The target is a DUF721 domain-containing protein from Flavobacteriales: MSKRNSNQTTLKEAIDRLLQAYKLKGKMQELDIVSSWEQIMGRTIAKRTKDLYIKDKVLVVKLDSSVLREELQMGKSKIIELINQHAGEEVVNEIILK

The starting antibody Fv, with its heavy chain (HC) and light chain (LC) each numbered sequentially: VH: QVHLQQSGAELMKPGASVKISCKATGYSFNSHYMEWVKQRPGHGLEWLGEINPALNIKHYNEKFKGKATFTTDTSSNTAYMQLSSLTSEDSAVYYCSRHYGKIPLQYWGQGTSVTVSS VL: DIVMTQATPSIPVTPGESVSISCRSNKSLLNKNGINELYWFLQRPGQSPRLLIFRASNRSSGVPDRFSGSGSGTAFTLRISRVEAADVGIYFCLQTLELPLTFGAGTKLELK

Predicted structure:
Amino acid sequence: MSKRNSNQTTLKEAIDRLLQAYKLKGKMQELDIVSSWEQIMGRTIAKRTKDLYIKDKVLVVKLDSSVLREELQMGKSKIIELINQHAGEEVVNEIILK
Amino acid sequence: QVHLQQSGAELMKPGASVKISCKATGYSFNSHYMEWVKQRPGHGLEWLGEINPALNIKHYNEKFKGKATFTTDTSSNTAYMQLSSLTSEDSAVYYCSRHYGKIPLQYWGQGTSVTVSS
Amino acid sequence: DIVMTQATPSIPVTPGESVSISCRSNKSLLNKNGINELYWFLQRPGQSPRLLIFRASNRSSGVPDRFSGSGSGTAFTLRISRVEAADVGIYFCLQTLELPLTFGAGTKLELK
């Protein structure tokens, strides 16, 4: 006999697993970019970076040097390009330097 | 396999300039910064600074600011260091080196000997 | 600049002995995450330096387990048990807590 209620429950469970996997994939991409920041930007910039996170494709970078903020401001588009090339897809489309 | 191949030994006169090359293979050149290290007998090792080839951002050890200049040629995957106004204090072996993640100086070139005759 | 001191410039050793090499800094090398930014390198004659120990106590890939690092803050030790002839060379410590990166002057391990 067909288990229609069981099939509906299984479909809901499959959809929930897909959504959890998608959310996990997004979190893993953020962690990869954060962990690769020194490789991408260099030791000096990484040591001056006080906080780094991604929200809604916006990379937020907190720096303790106004000179470095100006330097990175001039290169925002290239930084976005490097990050997205590293990730293999568009994970960042804007940078906020604080 | 990461490999850093440096140019050959240089015999120089005081006051001249010299340019040392470091050709990189086995990795994406633009995705990693390069560091330079000086070694003099009796004076150990000294870190000269770093260059990010993709952004062309350079940071020097203050002691060597004005002495050393870092450049790259991304089309040939080669990093360069120029030493200006050479003196006997510049006689040393110079290394290029690359990090592995946050681990510094994991991969080393073979070194380039610079001898400044006095 | 952080000053790295290796007080012993040379240590004579007989193969099979154990040896300890000391390194001190004039400032704690603990970063904000509680990690010591201290590294050990070996340079054999005619060769480039080779990384042995990262972050005070972790062996680099391919380094035998008879090499071990210990210490924290301002005092660090590299221990080599059962020294072999191939262990001859100059051992350097390196700090990466602050720029510029600075090395100790080196400790030469040599056969008696």

All structures and binding effects described here were predicted by computation, and none was measured.

The first round made the edit HC E35Q, and predicted affinity fell sharply. HC Glu35 had formed a salt bridge with the target's Arg43, and with glutamine there the complex could not be modelled reliably. Glutamine has nearly the same shape but no charge, so this pose probably depended on the charge pairing. The starting design remained the template.

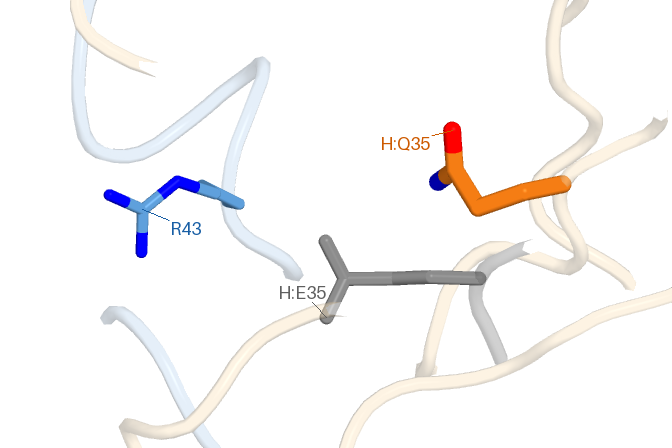
HC E35Q beside the target's Arg43, with the old side chain gray, the new one orange and target residues blue. These views use one predicted model apiece and draw its polar contacts as dashes; the discussion ignores those that don't recur across predictions.

HC H59I and P104R together gave a much poorer predicted binder. HC His59 had rested against the target's Thr44 and Ile45, while HC Pro104 grazed its Arg43. No dependable pose emerged. A new arginine might repel Arg43, but the loss of histidine could also be responsible.

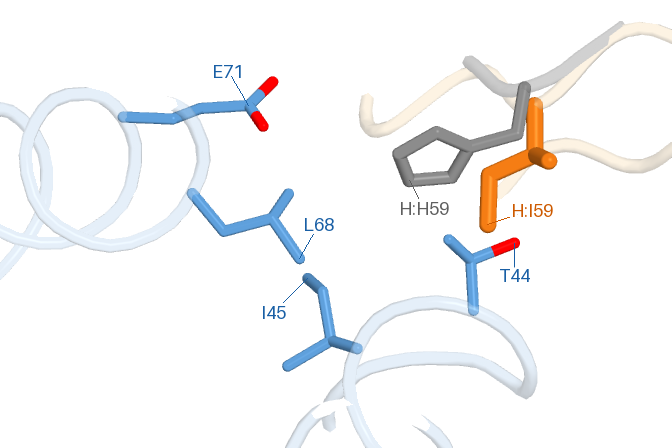
HC H59I, overlaid on the template's pose, with target residues Thr44, Ile45, Leu68 and Glu71.

With HC Y33T and L55Y, the Fv was predicted to bind far worse and had no clear placement. HC Tyr33 had hydrogen-bonded to the target's Glu38 and Arg43, and HC Leu55 had sat among its Met41, Lys78, Ile79 and Leu82. Threonine lacks tyrosine's reach, and a bulky, polar-tipped ring may suit that largely greasy patch poorly.

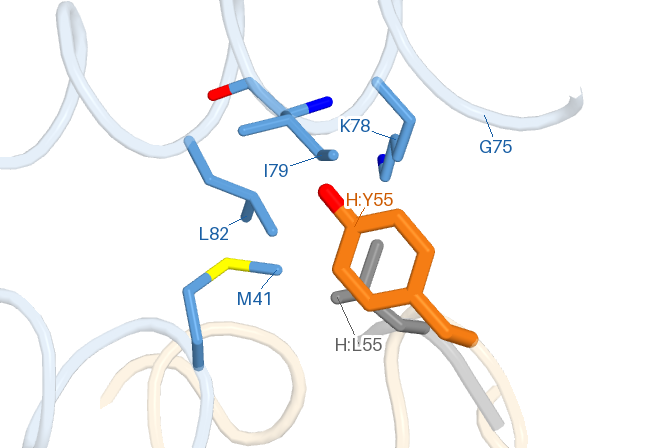
HC L55Y with the target's Met41, Gly75, Lys78, Ile79 and Leu82.

The pair HC E50Q and I57Y scored far below the template. HC Glu50 had hydrogen-bonded to the target backbone at Arg43 and Thr44, as well as to the Thr44 side chain, and HC Ile57 had touched the target's Ile45. Weaker hydrogen bonds or crowding could explain the result, though the pose was too uncertain to tell.

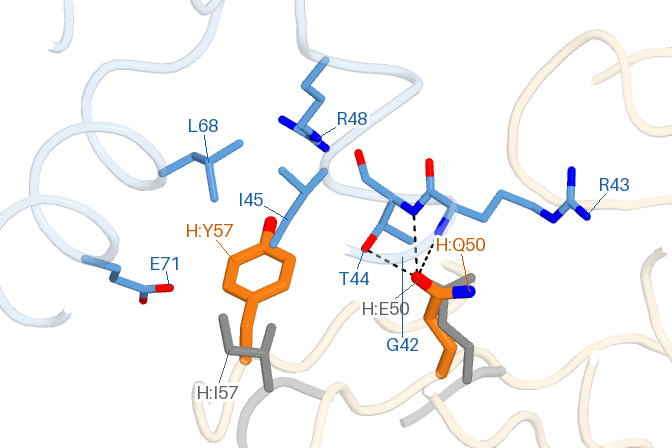
HC E50Q and I57Y near target residues including Arg43, Thr44 and Ile45.

Next came HC L55V with P104D, which was predicted to impair binding severely and left no trustworthy pose. Valine is shorter than leucine and may have underfilled the patch around the target's Met41. Aspartate might have been expected to complement the target's Arg43, but any such benefit did not save the pair.

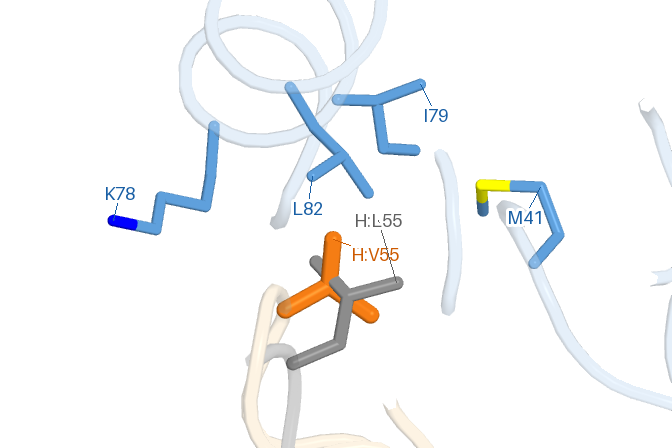
HC L55V with the target's Met41, Lys78, Ile79 and Leu82.

HC H32G, made alone, produced a much better predicted binder. The histidine had leaned on the target's Gln39, which glycine only brushed. Elsewhere, HC Glu50 gained contact with the target's Thr44, HC His59 reached its Leu68, and HC Lys102 hydrogen-bonded to its Ser35. Removing the side chain may have let the surrounding loops settle more closely. This design became the template.

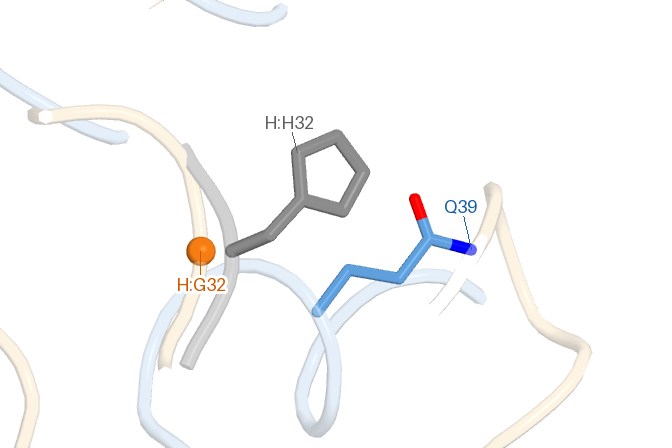
HC H32G next to the target's Gln39.

Two tyrosines followed, HC N30Y and N52Y, and predicted affinity dropped steeply. HC Asn30 had only skimmed the target's Leu82, but HC Asn52 had hydrogen-bonded to the target backbone at Ile40 and Met41. Tyrosine may be too long to take over that job, although the unreliable model could not single out either edit.

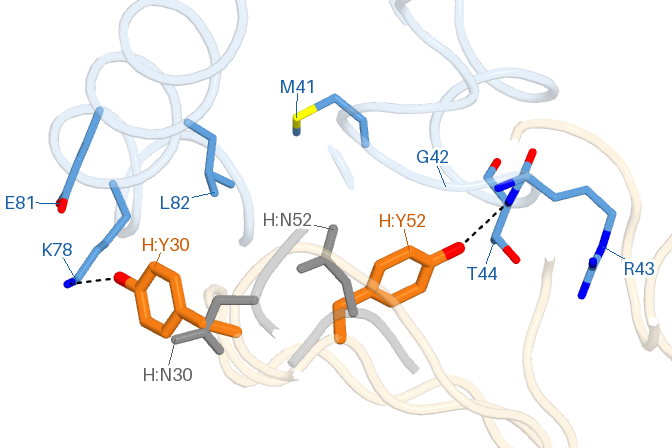
HC N52Y and N30Y near target residues including Met41, Lys78 and Leu82.

Combining HC Y33F with N52H was predicted to improve binding. The pose shifted, and HC Phe33 gave up tyrosine's hydrogen bonds to lie against the target's Gly42, Thr44 and Ile45. HC His52 kept asparagine's backbone hydrogen bonds and added packing against the target's Met41.

HC Gly32 now formed a backbone-to-backbone hydrogen bond with the target's Ile40, and HC Lys102 made a salt bridge with its Glu38. Meanwhile, HC Glu35 lost its salt bridge to the target's Arg43, so that pairing was apparently dispensable in the new pose. Both edits entered the template, with their separate contributions unresolved.

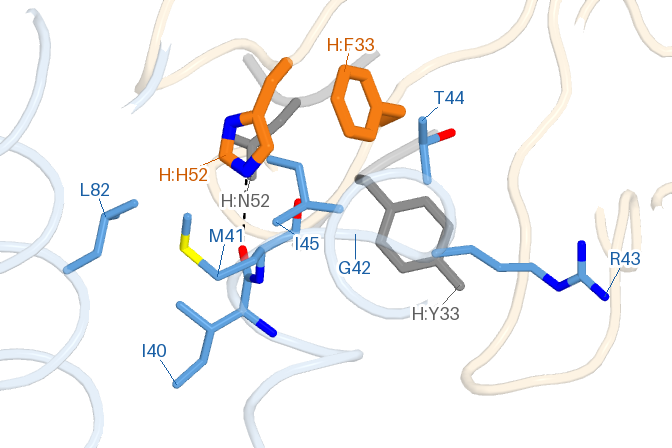
HC Y33F and N52H with the target's Ile40 through Ile45 and Leu82.

The variant carrying HC L55F and H99T was predicted to bind worse. Phenylalanine kept leucine's contacts and also reached the target's Leu72, while threonine touched its Arg43 as histidine had. However, HC Lys102 lost the salt bridge to the target's Glu38, and HC His59 lost a hydrogen bond to its Glu71. Those losses may have outweighed the extra packing.

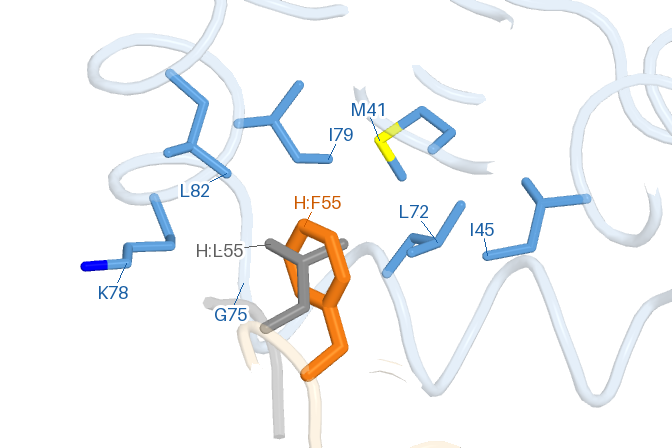
HC L55F among target residues including Met41, Leu72, Lys78 and Ile79.

HC F33Y and H99V scored well below the template, with no convincing pose. The restored hydroxyl may have fitted poorly where HC Phe33 met the target's Thr44 and Ile45. Since tyrosine had been tolerated earlier, replacing HC His99 with a short, branched residue beside the target's Arg43 was also a plausible cause.

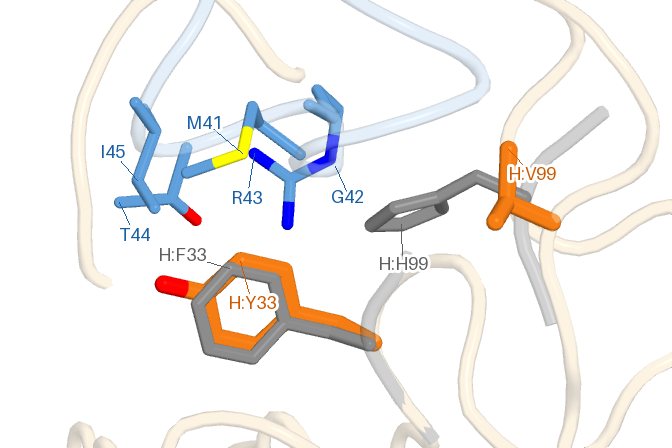
HC F33Y and H99V with the target's Met41 through Ile45.

Predicted affinity fell with HC G101P and LC Y39F. Glycine had lightly touched the target's Glu38 and Arg43, whereas proline packed against its Gln39. Removing the LC Tyr39 hydroxyl eliminated a hydrogen bond to the target's Arg43, and the HC Lys102 backbone lost another to the same residue. Poorer support for that arginine was a possible explanation.

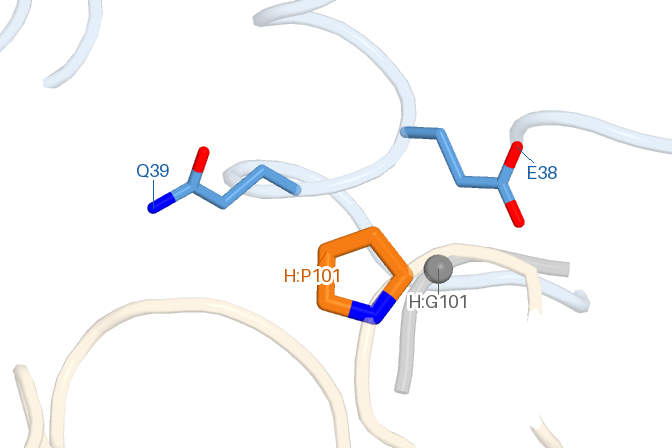
HC G101P beside the target's Glu38 and Gln39.

HC S31Y with LC T96P yielded a better predicted binder. Where serine had hardly reached the target's Gln39 and Ile40, tyrosine covered both and extended to its His86, adding packing and a hydrogen bond. LC Pro96 kept the backbone hydrogen bond to the target's Lys47, traded threonine's side-chain bond to Arg43 for a backbone one, and nestled against that arginine. Although some polar contacts disappeared elsewhere, the wider coverage seemed to compensate. Both edits were carried into the template.

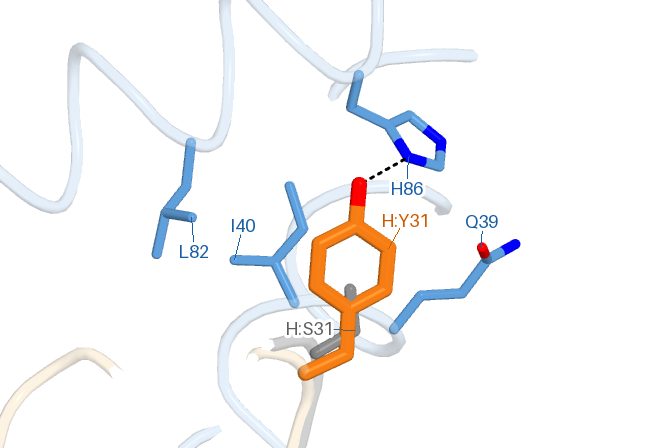
HC S31Y with the target's Gln39, Ile40, Leu82 and His86.

On its own, HC Y31I was predicted to impair binding. Isoleucine still touched the target's Gln39 and Ile40 but lost its His86 entirely. Several contacts with the target's Arg43 also went, and LC Arg55 came close to that like charge. This suggested that tyrosine's length and hydroxyl offered something hydrophobic bulk alone could not.

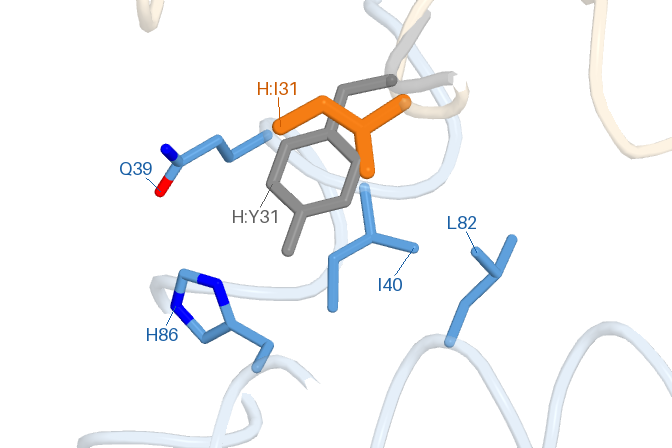
HC Y31I with the target's Gln39, Ile40, Leu82 and His86.

A poorer predicted binder resulted from HC F33M and P104Y. Methionine retained phenylalanine's contact with the target's Ile45 but not Thr44, and the new tyrosine lay against its Arg43, as proline had. HC Tyr31 moved from the target's Gln39 toward Leu82, and HC His59 lost its bond to the target's Glu71. Either edit could have unsettled the fit.

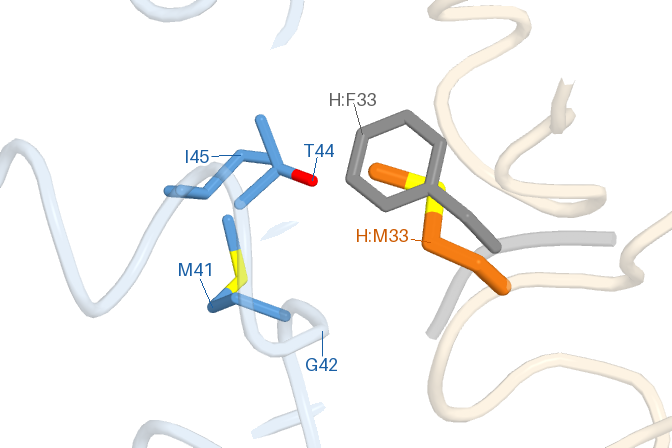
HC F33M with the target's Met41, Gly42, Thr44 and Ile45.

HC G101A and LC N33D left predicted affinity about the same. Neither new residue held a lasting contact with the target, and the old ones had offered little beyond glycine's glancing touch on Arg43. Minor losses elsewhere had no evident cost, and the template was kept.

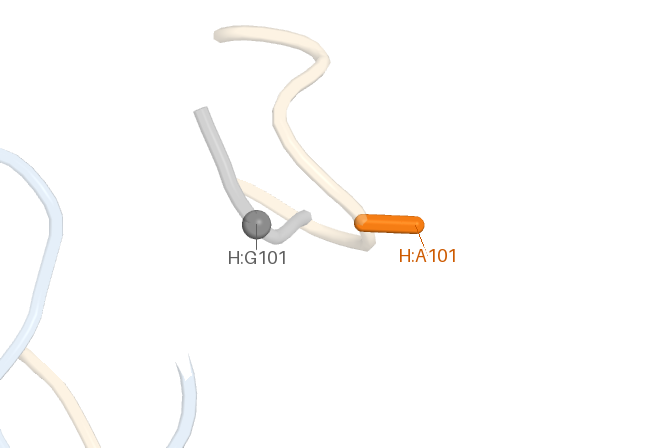
HC G101A, with no target residue near enough to be drawn.

Pairing HC Y31I with LC P96T gave a design predicted to bind worse. Isoleucine again missed the target's His86, while threonine regained its side-chain hydrogen bond to the target's Arg43 and kept the backbone bond to Lys47. Because HC Y31I alone had already scored below the template, this round said little about proline's own value.

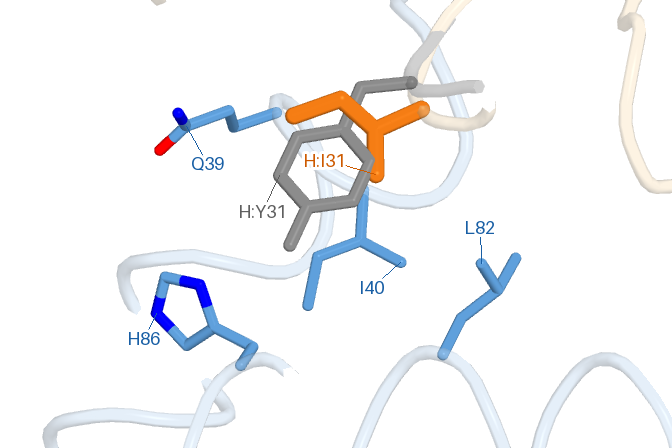
HC Y31I alongside the target's Gln39, Ile40, Leu82 and His86.

The best design overall came from round twelve and carried HC S31Y, H32G, Y33F and N52H with LC T96P. It had a confidently modelled interface and was predicted to bind far better than the start.

Its sequence: VH: QVHLQQSGAELMKPGASVKISCKATGYSFNYGFMEWVKQRPGHGLEWLGEIHPALNIKHYNEKFKGKATFTTDTSSNTAYMQLSSLTSEDSAVYYCSRHYGKIPLQYWGQGTSVTVSS VL: DIVMTQATPSIPVTPGESVSISCRSNKSLLNKNGINELYWFLQRPGQSPRLLIFRASNRSSGVPDRFSGSGSGTAFTLRISRVEAADVGIYFCLQPLELPLTFGAGTKLELK

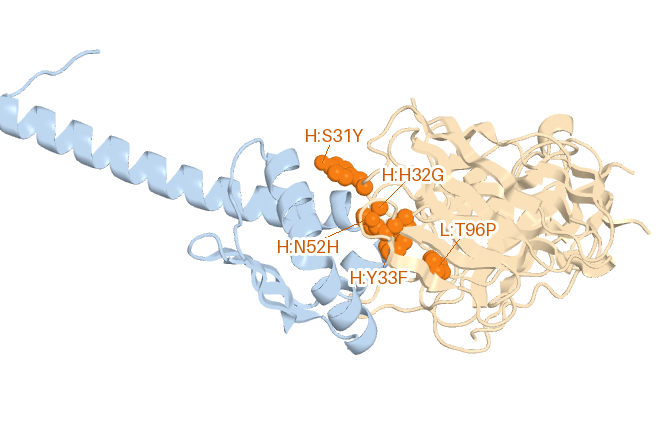
The whole final complex, with the target pale blue, the binder pale orange and side chains changed from the start as orange spheres.

Against this target, the predictions favor a binder that closely follows the mostly helical stretch from Glu38 to Lys47. The best single-edit evidence supports a long, hydrogen-bonding aromatic at HC 31, reaching the target's His86, and glycine at HC 32, whose backbone meets its Ile40. Phenylalanine at HC 33 and histidine at HC 52 were favored as a pair, covering the target's Thr44, Ile45 and Met41 while bonding to its backbone.

Around that core, the models keep a medium-sized aliphatic residue, HC Leu55, against the target's Met41, Lys78 and Ile79. Polar partners complete the interface: HC Glu50 for the target's Thr44, HC His59 for its Glu71, HC Lys102 for its Glu38, and the LC 96 and 97 backbone for its Lys47. The target's Arg43 is held by a salt bridge from LC Glu37 and surrounded by HC His99, HC Pro104 and LC Pro96.

The predictions argue against isoleucine at HC 31 and against neutralizing an acid while it pairs with the target's Arg43. Resizing HC Leu55, replacing HC Pro104 or putting short, branched residues at HC 99 also looked unfavorable, though each was tried only alongside another edit.